Engineer: The target is a DUF2199 domain-containing protein from Bacillales, possibly a single domain: MNFCNNCGSPVDTGWFDNSSIKQAPLILNDEVVLAHYKVPSNYCGQLVYFSQYAFPISEGGDMFYTPNYEWSIRLDGSPLAPYTSLDHIVNPWGIHGFPINIRLNGDNKIQLVVRCIKEKGNLSRVGGRLMGRYWYNGI

The starting minibinder has 71 residues: HHHDDDVDALKALNHDLEIDHKPDATIINVLAPKGYDDSDLSDKQRKALRLIADFLRRDTGQLNVEVRFKN

Backbone model:
Amino acid sequence: MNFCNNCGSPVDTGWFDNSSIKQAPLILNDEVVLAHYKVPSNYCGQLVYFSQYAFPISEGGDMFYTPNYEWSIRLDGSPLAPYTSLDHIVNPWGIHGFPINIRLNGDNKIQLVVRCIKEKGNLSRVGGRLMGRYWYNGI
Amino acid sequence: HHHDDDVDALKALNHDLEIDHKPDATIINVLAPKGYDDSDLSDKQRKALRLIADFLRRDTGQLNVEVRFKN
């Protein structure tokens, strides 16, 4: 298998960009999938960027992010080892994202997932974005 | 100086949003029953969508943000 073998033409390279903003899970262990992509059969892929969005539920002061939630990147439904927890919470109106390099094979499904890890959640909405590339796994 | 009214608006929006990042626009797809449109939103819900649109403008740099309804 020639994962990330880019000895071919760049004309077979595509881009994916998937995101959502959803109601935050408020009950311990509830989850939402915020972004996803499935690499087509016979293609390679690369996740190159992800973002986390957090919107507060609290009133009466400057808004703060809290670590009541666990963000993770999952590959084919299982947490990907160095990204099993993305405990970086941005401020309520800010963006906090990372360039990354996760190589993907055909039929791989990558997901950005948020889970409530406290007995009661403290965000009104959560969001996220996955961006990356895919290219033909040449003959 | 507080964002209390902004937080109330964000709480009032009970729809999930799917974001479609096109080359020439960012599309906020409000997930709602068939036939739902802007007239079915409360003023707080409209404010929440404006706040989220402003956030996406700042985050992506794409100034053209459109709201659509999707079932």

Where does it sit?

Analyst: Its first strand pairs with target Ser19 and Ile21, and the preceding loop meets target Lys22, Gln23 and Arg125. Its first helix touches target Ile57 and Ser58, and its second covers target Tyr53 and Phe55. All structures and binding effects here are computed estimates awaiting experimental confirmation.

Engineer: Does predicted binding go down after Leu13Arg in the binder?

Analyst: Yes, it goes down. Loop residue Leu13 packs against target Arg125 and hydrogen-bonds to it through the backbone. Arginine only grazes target Ile57 and Arg125, and the pose shifts, possibly through charge repulsion. Only improvements enter the parent sequence, so leucine stays.

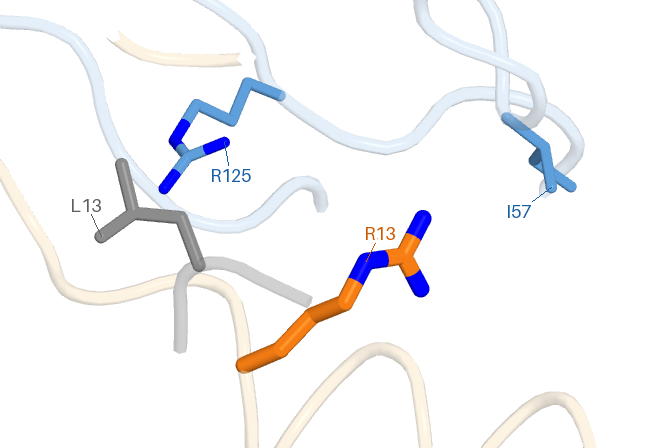
Leu13Arg, with the old side chain gray, the new one orange, and target Ile57 and Arg125 blue. The close-ups each come from a single predicted structure, whose polar contacts are dashed; a bond that most other predictions lack is treated as absent in the text.

Engineer: Does binding get worse or better with Ile19Leu?

Analyst: Neither, by prediction. Both aliphatic residues keep the strand paired with target Ser19 and pack against Ser19, Ser20 and Ile21.

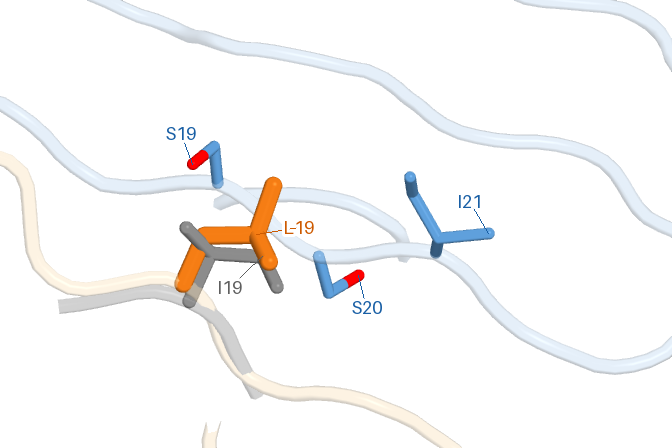
Ile19Leu beside target Ser19, Ser20 and Ile21.

Engineer: What does Arg58Tyr do to affinity?

Analyst: It leaves predicted affinity about level. Neither residue makes lasting target contact from this spot on the second helix.

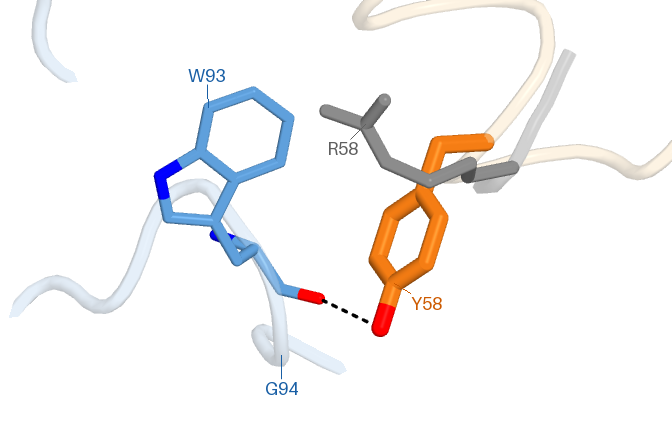
Arg58Tyr with target Trp93 and Gly94.

Engineer: Relative to the parent sequence, is Asp16His tighter or looser?

Analyst: Far looser, as modelled. The loop's aspartate rests against target Lys22 and hydrogen-bonds to the backbone of Gln23. With histidine, no reliable pose emerges, perhaps because that bond and a negative charge near lysine help anchor the loop.

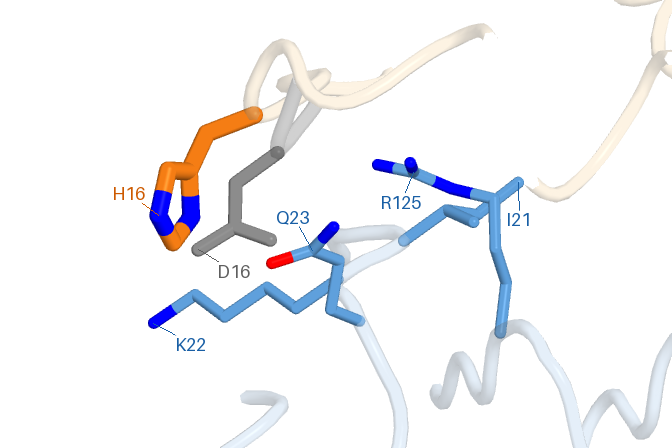
Asp16His with target Ile21, Lys22, Gln23 and Arg125.

Engineer: After Val7Arg, does binding go down?

Analyst: No, predicted binding goes up, and Arg7 joins the parent sequence. Valine in the first helix lies against target Ile57 and Ser58, whereas arginine just brushes Pro56. Binder Asp59 gains packing against target Tyr53, but the local contacts don't explain the improvement.

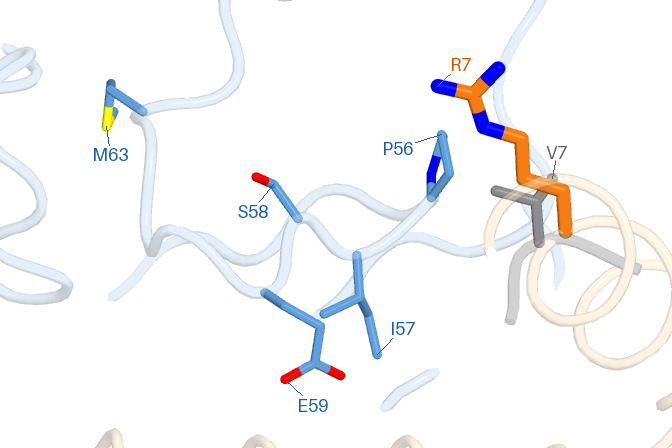
Val7Arg with target Pro56, Ile57, Ser58 and Glu59.

Engineer: Is binding worse or better with binder Phe55Val?

Analyst: Neither is expected. Valine preserves the second helix's packing against target Tyr53 and Phe55. Binder Leu56 gains contact with target Tyr53, and binder Asp59 hydrogen-bonds to target Tyr49 and Ser51, while binder Ile19 loses target Ile21. These shifts may offset each other.

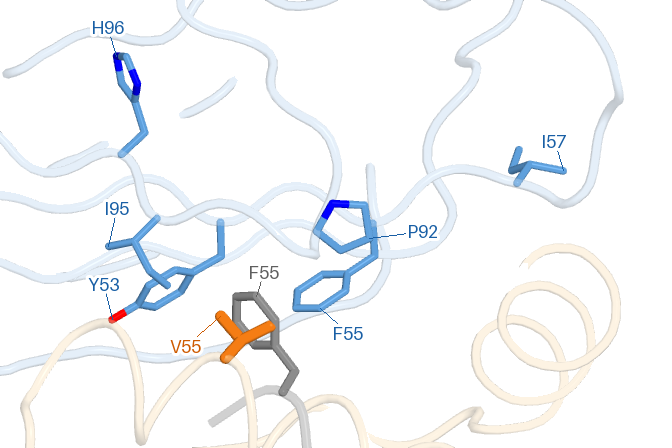
Phe55Val with target Tyr53, Phe55 and Ile95.

Engineer: How does Leu17Phe affect affinity?

Analyst: It sharply reduces predicted affinity. Leucine on the strand packs against target Ile21 and pairs with its backbone. The variant has no dependable placement, suggesting that the ring is too bulky here.

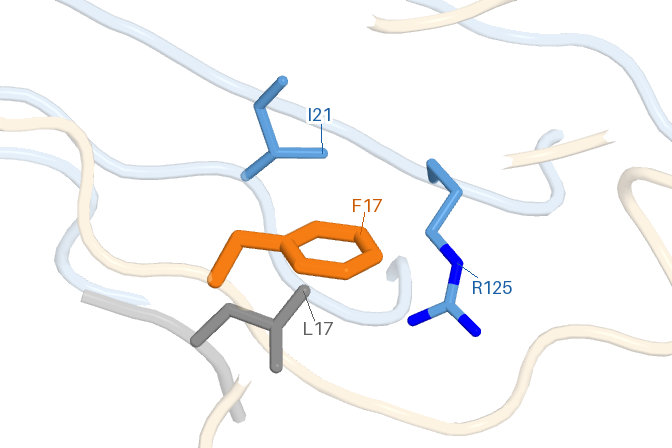
Leu17Phe with target Ile21 and Arg125.

Engineer: Is His3Lys tighter or looser than the parent sequence?

Analyst: Neither; computed affinity roughly matches. Histidine near the start of the first helix only skims target Glu59, and lysine finds no stable contact despite its complementary charge.

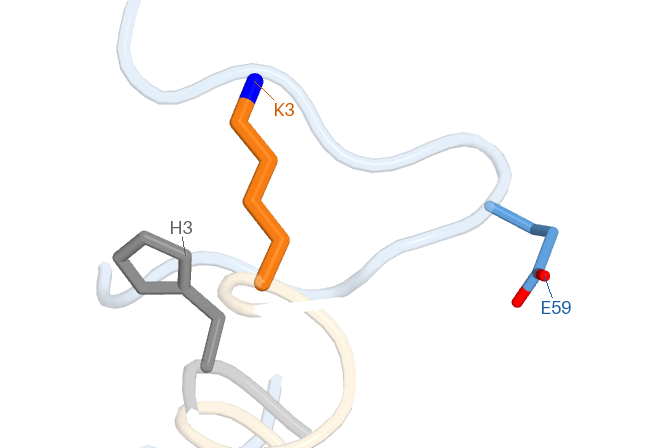
His3Lys with target Glu59.

Engineer: Does binding fall with Ile19His?

Analyst: Yes, steeply, in the prediction. Isoleucine supports the strand pairing and covers target Ser19 through Ile21, while the histidine variant cannot be placed with confidence. Since leucine is tolerated, this site seems to prefer an aliphatic chain to a polar ring.

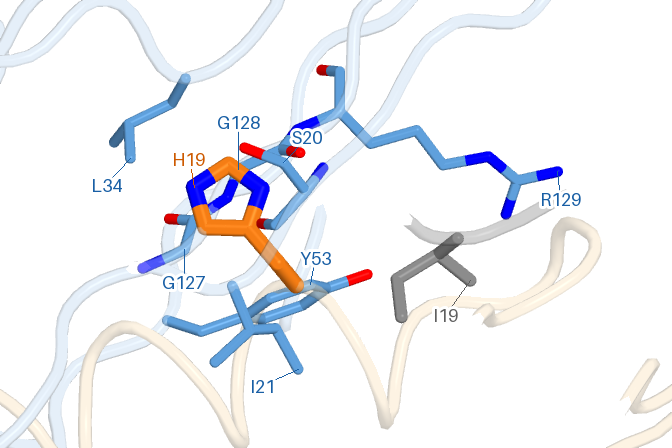
Ile19His laid onto the earlier design's pose, with target Ser20, Ile21 and Tyr53.

Engineer: Does His15Phe make binding worse or better?

Analyst: Better, by prediction, so Phe15 is carried forward. Both loop residues hydrogen-bond through their backbone to target Arg125, so the contacts leave this gain unexplained.

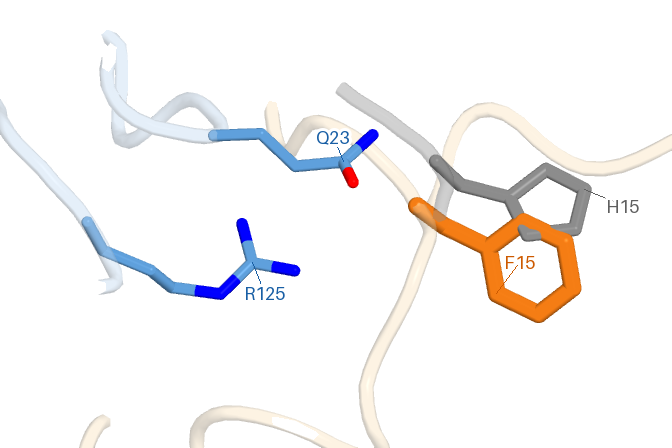
His15Phe with target Gln23 and Arg125.

Engineer: What does Leu13Gln do to affinity?

Analyst: It greatly lowers modelled affinity. The packing and hydrogen bond to target Arg125 disappear and the pose shifts, separating binder Arg7 from target Pro56 and binder Leu10 from target Phe55. Glutamine is neutral, so charge repulsion alone cannot explain this position's sensitivity.

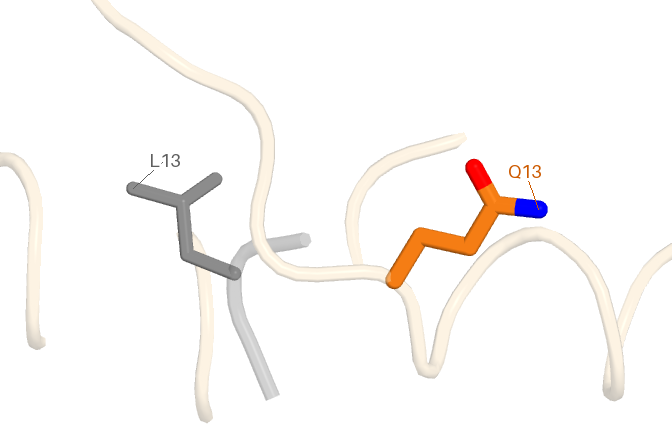
Leu13Gln, with the old binder laid onto the new pose and no target residue close enough to draw.

Engineer: Is Ile52Arg a tighter or a looser binder?

Analyst: Much looser, as computed. Isoleucine on the second helix sits against target Phe55, and arginine yields no trustworthy pose. A long, charged chain probably fits this hydrophobic contact poorly.

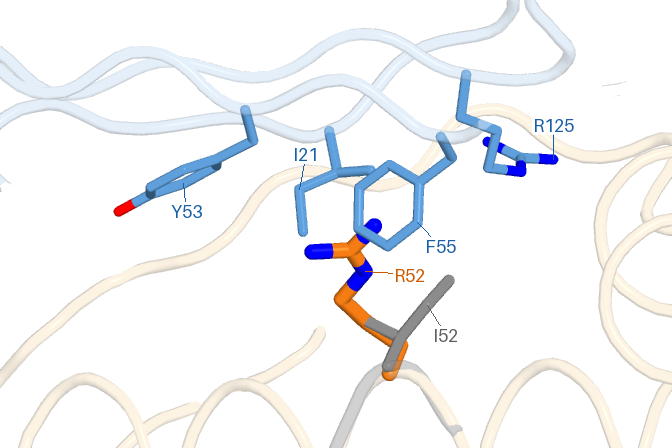
Ile52Arg laid onto the earlier design's pose, with target Ile21, Tyr53, Phe55 and Arg125.

Engineer: After binder Phe55Trp, does binding drop?

Analyst: Yes, a large drop is predicted. In the parent sequence, phenylalanine now touches target Tyr53, Phe55, Pro92 and Trp93; tryptophan keeps only target Phe55. Given the tolerance for valine, excess bulk is the likely problem.

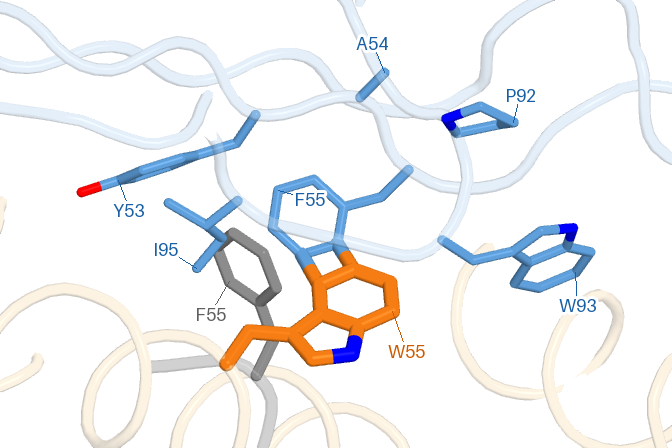
Phe55Trp with target Tyr53, Phe55, Pro92 and Trp93.

Engineer: Is binding worse or better with Leu17Val?

Analyst: Worse, according to the prediction. Valine retains the backbone pairing and packing with target Ile21. However, binder Ile19 loses that residue, and binder Ile52 moves onto it from target Phe55. The shorter chain may disturb neighbouring packing, despite a new backbone hydrogen bond from binder Leu10 to target Arg125.

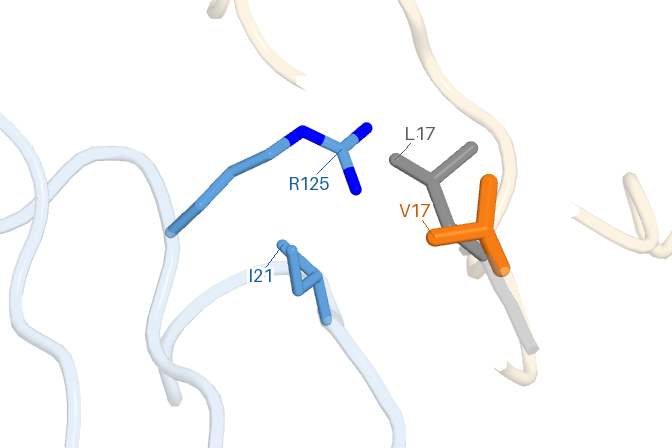
Leu17Val with target Ile21 and Arg125.

Engineer: How does Arg7Ile change affinity?

Analyst: Predicted affinity hardly moves, so arginine stays. Arg7 now lies along target Pro56 through Glu59 and hydrogen-bonds to the backbone of Ser58. Isoleucine keeps the packing from Pro56 through Ser58, suggesting that the charge and hydrogen bond are dispensable.

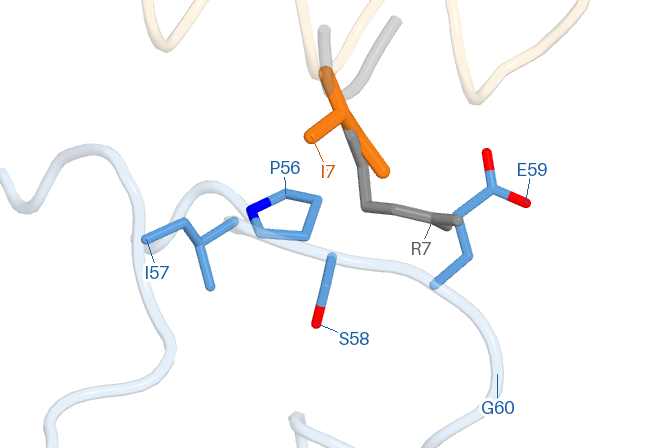
Arg7Ile with target Pro56, Ile57, Ser58 and Glu59.

Engineer: Against the parent sequence, is His21Gln tighter or looser?

Analyst: Far looser, by prediction. Histidine on the strand packs against target Asp17 and Arg129 and hydrogen-bonds to target Ser19. Glutamine retains only Asp17, and binder Ile52 loses target Phe55. The ring may fill this site better than a flexible amide.

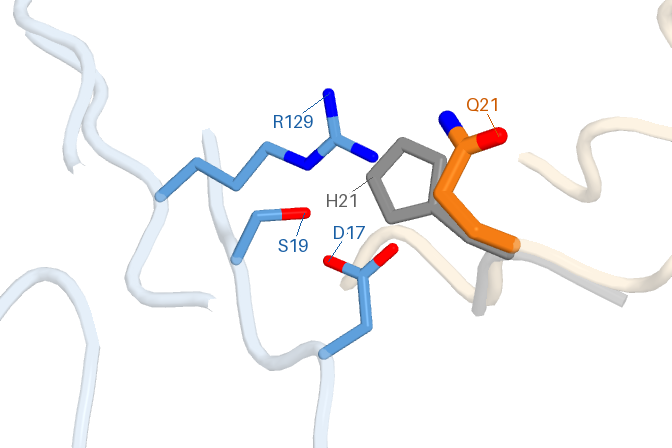
His21Gln with target Asp17, Ser19 and Arg129.

Engineer: Does binding go down in the Leu13Gly step?

Analyst: Yes, computed binding falls sharply. Glycine scarcely reaches target Arg125, and binder Asp59 loses its packing against target Tyr53. All three substitutions suggest that leucine's nonpolar bulk positions the loop for its backbone hydrogen bond.

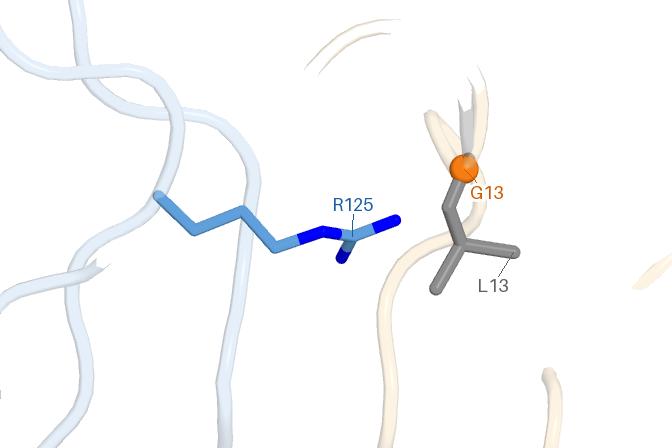
Leu13Gly with target Arg125.

Engineer: Does Leu51Phe make binding worse or better?

Analyst: Neither, as modelled. Leucine on the second helix has no persistent target contact, while phenylalanine reaches target Phe55. An added contact need not bring a benefit, and leucine stays.

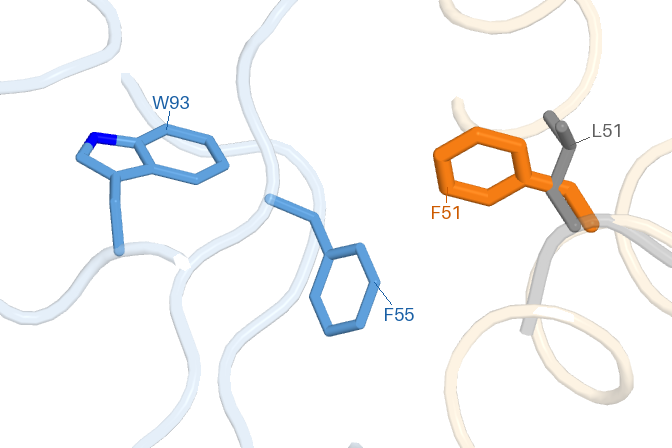
Leu51Phe with target Phe55 and Trp93.

Engineer: What does Lys11Asp do to affinity?

Analyst: It raises predicted affinity and enters the parent sequence. Lysine on the first helix only grazes target Ile57 and Ser124; aspartate hydrogen-bonds to Ser124 through both backbone and side chain. Binder Leu10 adds a backbone bond to that serine, while binder Arg7 packs against it and bonds to the backbone of target Asn122. This network plausibly outweighs the lost hydrogen bond between binder His21 and target Ser19.

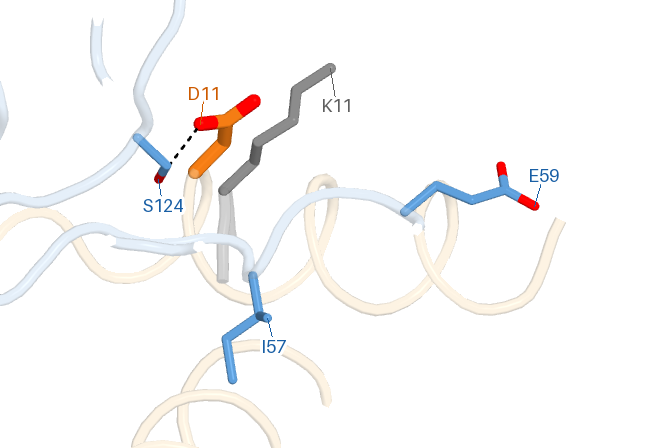
Lys11Asp with target Ile57, Glu59 and Ser124.

Engineer: Which design is best overall?

Analyst: The one carrying Val7Arg, His15Phe and Lys11Asp, with a confidently modelled interface and far better predicted binding than the start: HHHDDDRDALDALNFDLEIDHKPDATIINVLAPKGYDDSDLSDKQRKALRLIADFLRRDTGQLNVEVRFKN

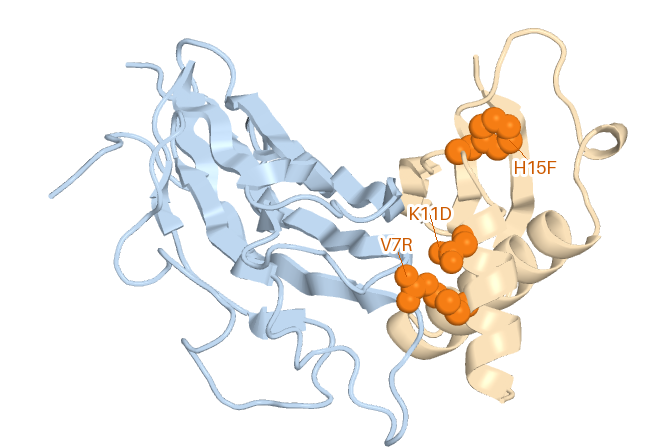
The final complex, with the target pale blue, the binder pale orange, and side chains that differ from the start as orange spheres.

Engineer: What does this target want from a binder?

Analyst: The predictions favor a strand paired with target Ser19 and Ile21, carrying leucine at binder position 17, isoleucine or leucine at 19, and histidine at 21. In the binder's loop, they favor Leu13 against target Arg125, Asp16 beside target Lys22, and phenylalanine at 15.

On the first helix, they favor aspartate at 11 to engage target Ser124, and arginine at 7, where isoleucine does about as well. On the second, they favor hydrophobic residues facing the patch formed by target Tyr53 and Phe55: isoleucine at 52, and phenylalanine or valine at 55. The substitutions at binder positions 3, 51 and 58 make little difference.

They argue against larger aromatics at binder positions 17 and 55, smaller residues at 13 and 17, polar or charged replacements at 13, 19 and 52, histidine at 16, and glutamine at 21.